Researcher: The target is an NYN domain-containing protein from a marine sediment metagenome.

Target sequence: MRNVGVFVDVSDFYYRIQRRFAGAKLDFEQYFIVANDYGKIYRAFAYGMQRNYEAAGFIKCLQASGFEAKYKKPKIIKCGDREIKQCNWDCGITIDVVRLIDKLDVVVLGVSNPDFIPLVKWIRDQGKEVIIFASCVPQTLKAAANVAVEITSELLQVDE

Starting minibinder: GEIEISNSNKFDFAMNVLKRMKELGDISDELTIDILDILVNYDEDEMEEPIEKLAKKSGVSKEEIKKHVKKYRKIYMEGLEEYVEAIENQ

Modeller: All the structures and binding changes here are a computational model's predictions, not experimental observations.

Researcher: The first step is E to Q at binder position 88. What happens?

Modeller: Computed binding stays about the same, so the starting design remains the current lead. This helix 4 residue trades a salt bridge with target R82 for a hydrogen bond to it, which suggests the charge is dispensable.

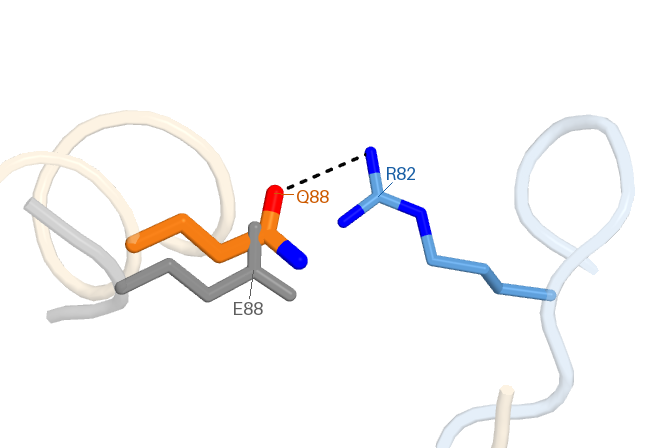
E to Q at position 88 beside target R82, with the old side chain gray, the new one orange and target residues blue. Throughout, dashed lines are the polar contacts of just the one model drawn; the discussion ignores those that don't recur across predictions.

Researcher: What about N to Y at position 41?

Modeller: Computed binding drops sharply, and the substitution is discarded. In helix 2, N41 hydrogen-bonds to target K72 and rests against W89. Tyrosine keeps W89 but leaves K72 for K70. Losing K72 may matter, and the ring may be too bulky here.

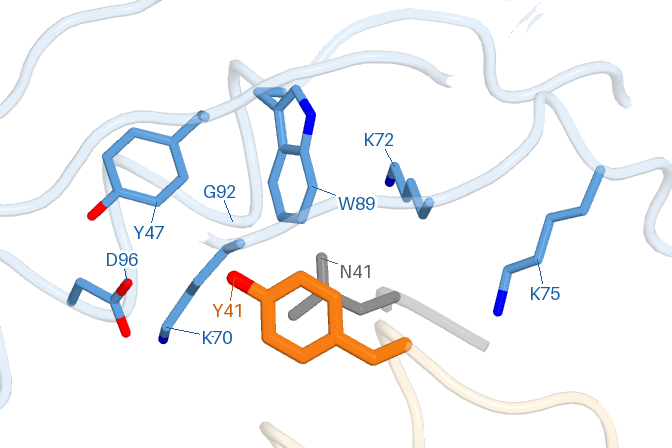
N to Y at position 41, with target residues including K70, K72 and W89.

Researcher: And E to Q at position 81?

Modeller: Computed binding holds steady, so the current lead stands. Both side chains lie against target C79 from helix 4, a contact that seems not to need a charge.

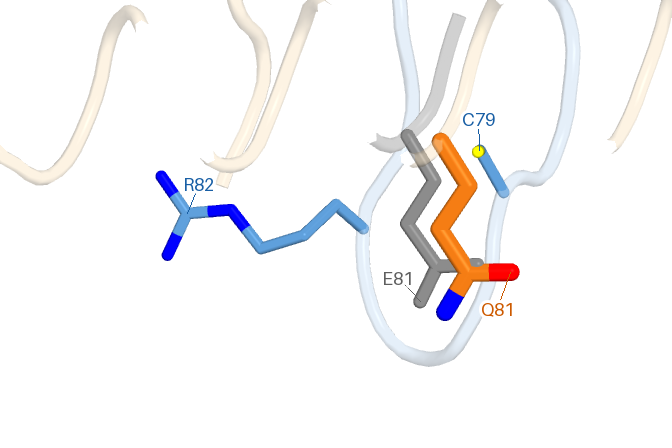
E to Q at position 81, with target C79 and R82.

Researcher: Next is K to V at position 10.

Modeller: Computed binding goes up, and this becomes the current lead. In helix 1, the lysine forms salt bridges with target D90 and D115. Valine gives those up, stays against D90 and adds C91. A compact nonpolar contact may be worth more here than charge pairs made by a flexible side chain.

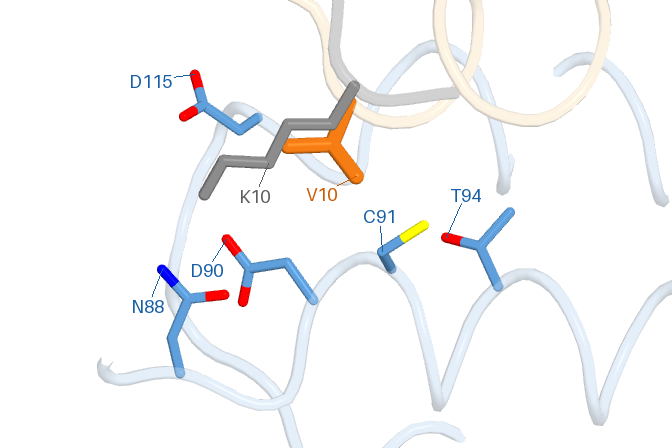
K to V at position 10, with target residues including D90, C91 and D115.

Researcher: How does D to E at position 37 fare?

Modeller: There is no real change in computed binding, and D37 stays. The longer helix 2 side chain touches target I95 and switches its salt bridge from R99 to K70, but remains near the like-charged D96. Binder D34 also loses its bridge to R99, so gains and losses may cancel.

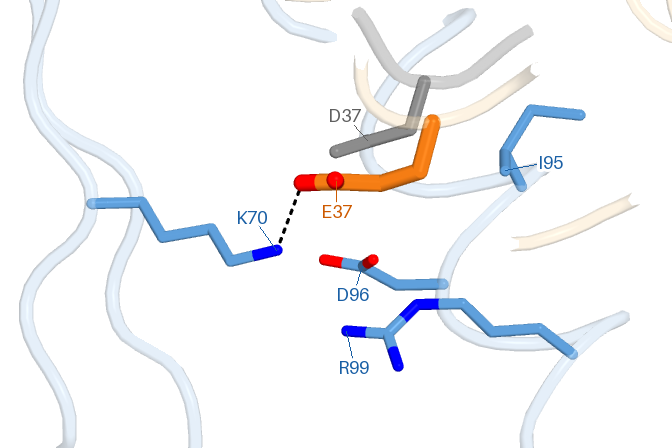
D to E at position 37, with target K70, I95, D96 and R99.

Researcher: Now a combination: F to Q at position 11, V to D at position 40 and D to K at position 43.

Modeller: Computed binding falls steeply, and the set is rejected. No reliable bound arrangement emerges, so the new contacts are unknown. In the current lead, F11 nestles among target T94, P118, L119 and W122, V40 meets C91 and I95, and D43 lies beside K75. Making hydrophobic contacts polar and putting lysine next to lysine could all hurt, but their effects cannot be separated.

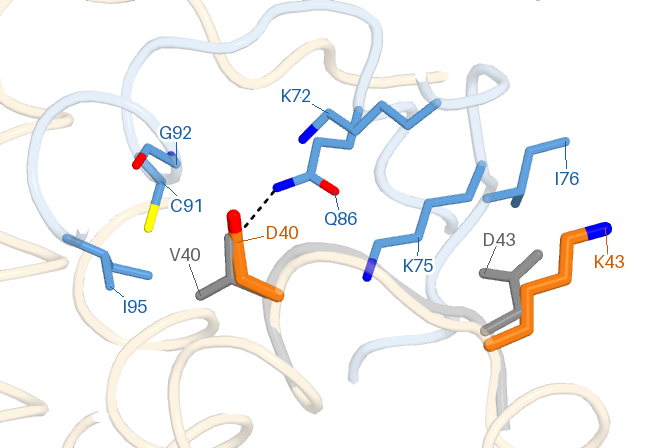
V to D at position 40 and D to K at position 43, with target residues including K75, C91 and I95.

Researcher: What does N to E at position 41 do?

Modeller: It sends computed binding down, so the current lead keeps N41. Glutamate still touches target W89 and pairs with K70, but loses K72, as tyrosine does. The backbone hydrogen bond from binder L39 to target K75 also disappears. The new salt bridge apparently fails to compensate.

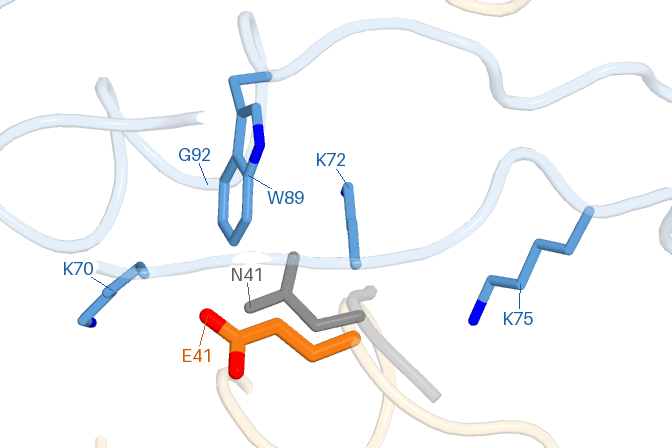
N to E at position 41, with target residues including K70, K72 and W89.

Researcher: And V to L at position 10?

Modeller: Computed binding goes down, and valine stays. Leucine touches the same target residues, D90 and C91, so the contacts do not explain the drop. Valine's shorter shape may simply fit better.

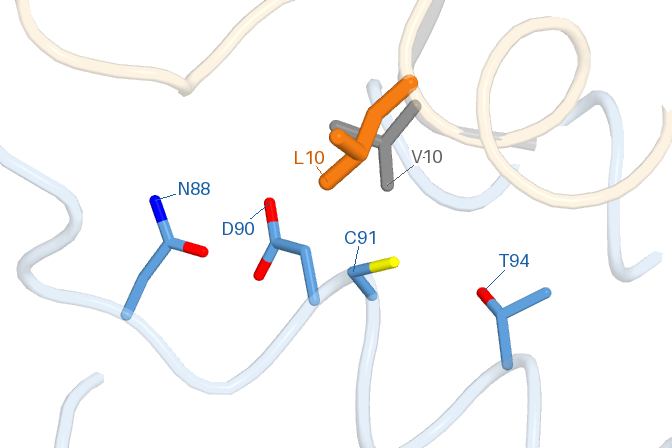
V to L at position 10, with target N88, D90, C91 and T94.

Researcher: What comes of F to Y at position 11?

Modeller: Lower computed binding, so F11 is retained. On helix 1, tyrosine keeps target P118, L119 and W122 and hydrogen-bonds to W122, but loses T94. The hydroxyl probably shifts the ring within this largely hydrophobic patch.

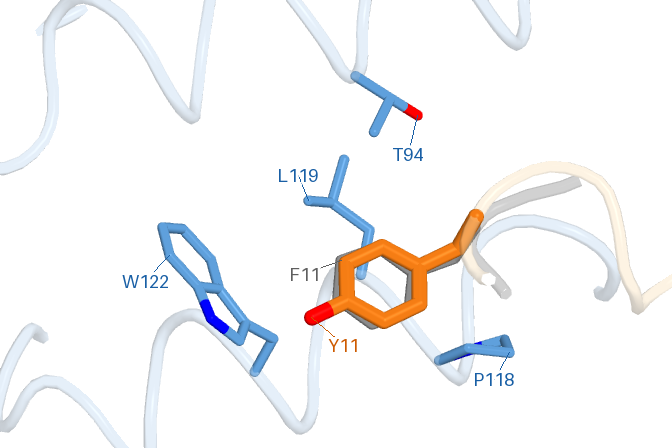
F to Y at position 11, with target T94, P118, L119 and W122.

Researcher: The next step is E to M at position 81.

Modeller: Computed binding is essentially unchanged, as is the current lead. Methionine keeps target C79 and also reaches R82. With glutamate, glutamine and methionine performing alike, the position looks tolerant.

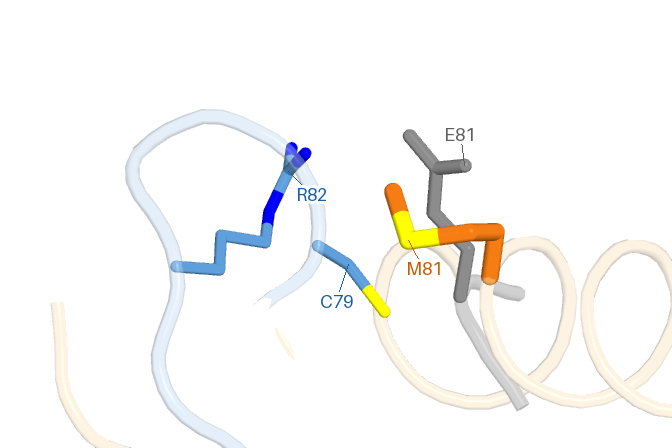
E to M at position 81, with target C79 and R82.

Researcher: How about A to V at position 14?

Modeller: Computed binding rises, making this the current lead. Alanine only grazes target C91 and T94 from helix 1, whereas valine sits firmly against both, probably filling spare room. Hydrogen bonds involving backbone also appear between binder S8 and target D115, and between binder V40 and target Q86.

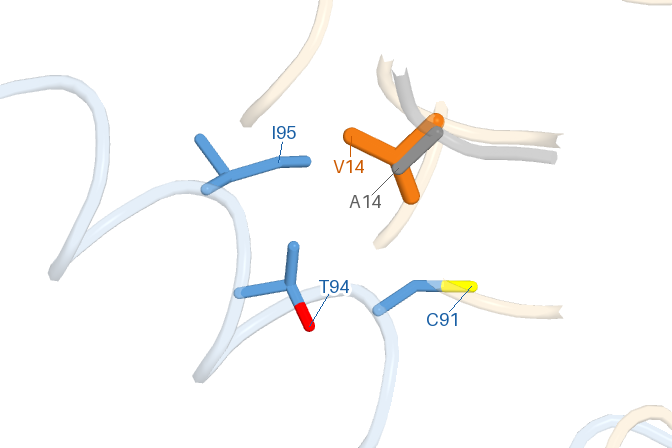
A to V at position 14, with target C91, T94 and I95.

Researcher: Then comes I to L at position 5, with N to G at position 7 and N to E at position 41.

Modeller: Computed binding goes up, and all three enter the current lead. In the binder's N-terminal loop, L5 shifts from target I84 to C91 while keeping backbone hydrogen bonds with K85 and N88. G7 loses the hydrogen bond N7 makes to target D115, and binder E4 gains one to N88. E41 stays against target W89 and forms a salt bridge with K72.

Researcher: Yet that last substitution lowers computed binding on its own.

Modeller: There it pairs with target K70 instead, so its effect may depend on the surrounding design. The gain belongs to the combination, and no single substitution can be credited.

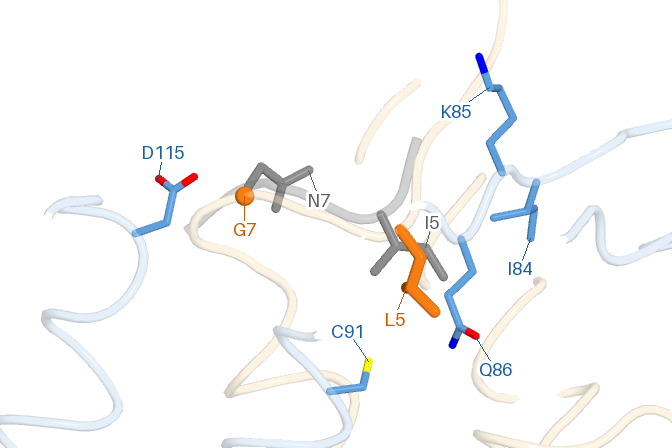
I to L at position 5 and N to G at position 7, with target residues including I84, K85, C91 and D115.

Researcher: What about E to L at position 2, L to W at position 80 and E to Y at position 88?

Modeller: Together they bring computed binding down, and none is kept. In helix 4, W80 extends beyond target I84 to I77, C79 and C91. However, L2 and Y88, though still touching target K85 and R82 respectively, lose the salt bridges to them. Binder L5 also loses target C91, perhaps displaced by the tryptophan. Which substitution is responsible remains unclear.

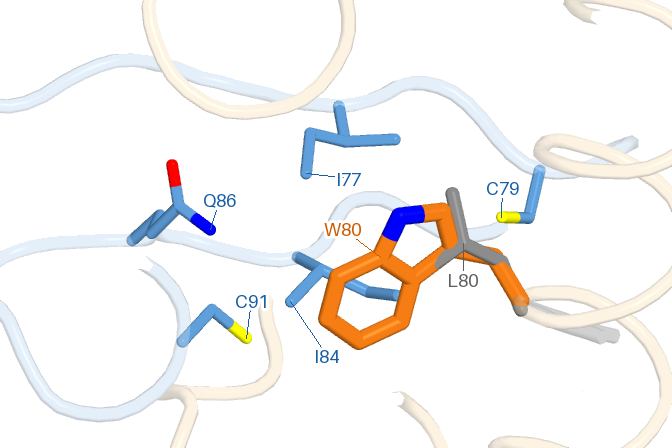
L to W at position 80, with target residues including I77, C79, I84 and C91.

Researcher: And F to N at position 13?

Modeller: Computed binding declines, so phenylalanine stays. Its ring covers target C91 from helix 1, while asparagine makes no lasting contact with the target. Binder E4 also loses target K85 and N88. The loss of nonpolar cover over C91 is a plausible cause.

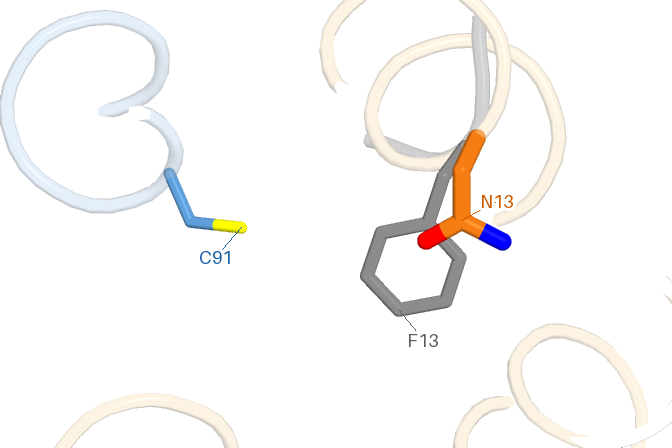
F to N at position 13, with target C91.

Researcher: What happens with E to D at position 2?

Modeller: Computed binding stays level, and E2 is retained. Either acid in this loop touches target K85 and forms a salt bridge with it, so length seems to matter little.

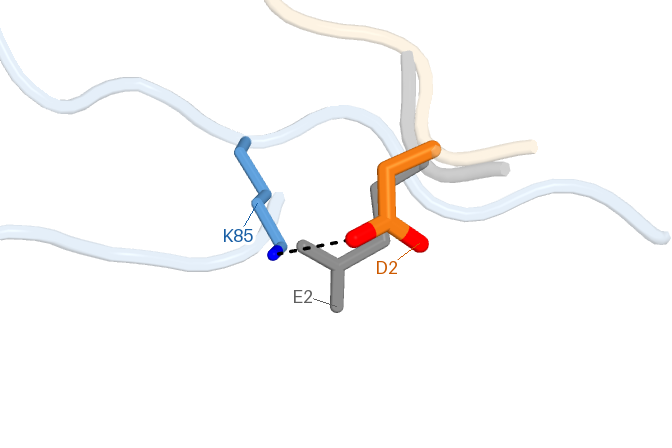
E to D at position 2, with target K85.

Researcher: Which design is best overall?

Modeller: The one carrying I to L at position 5, N to G at position 7, K to V at position 10, A to V at position 14 and N to E at position 41. Its computed binding is far above the starting design's, and the interface is predicted with confidence.

Final sequence: GEIELSGSNVFDFVMNVLKRMKELGDISDELTIDILDILVEYDEDEMEEPIEKLAKKSGVSKEEIKKHVKKYRKIYMEGLEEYVEAIENQ

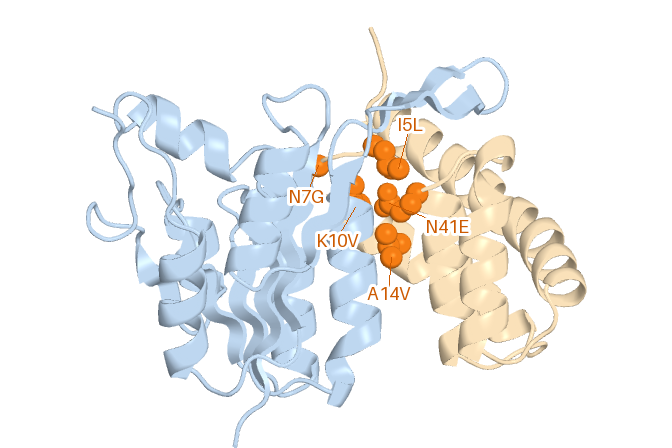
The final complex, with the target pale blue, the binder pale orange and side chains that differ from the start as orange spheres.

Researcher: So what does this target want from a binder?

Modeller: The predictions favor closely fitted nonpolar side chains against its helices. That means valine at binder positions 10 and 14 and phenylalanine at 13 around target C91, plus phenylalanine at 11 against T94, P118, L119 and W122. Binder M15, I33, L36 and V40 extend that surface over target I95 and V98, while binder I3 and L5 hydrogen-bond through their backbone to target K85.

Around this core, acids at binder positions 2, 34, 37, 41 and 43 meet target K85, R99, K72 and K75. Positions 81 and 88 tolerate losing their charge. The predictions argue against longer side chains at 10, polar replacements at 11 or 13, and tyrosine at 41, where glutamate is favored only in the combination that pairs it with target K72.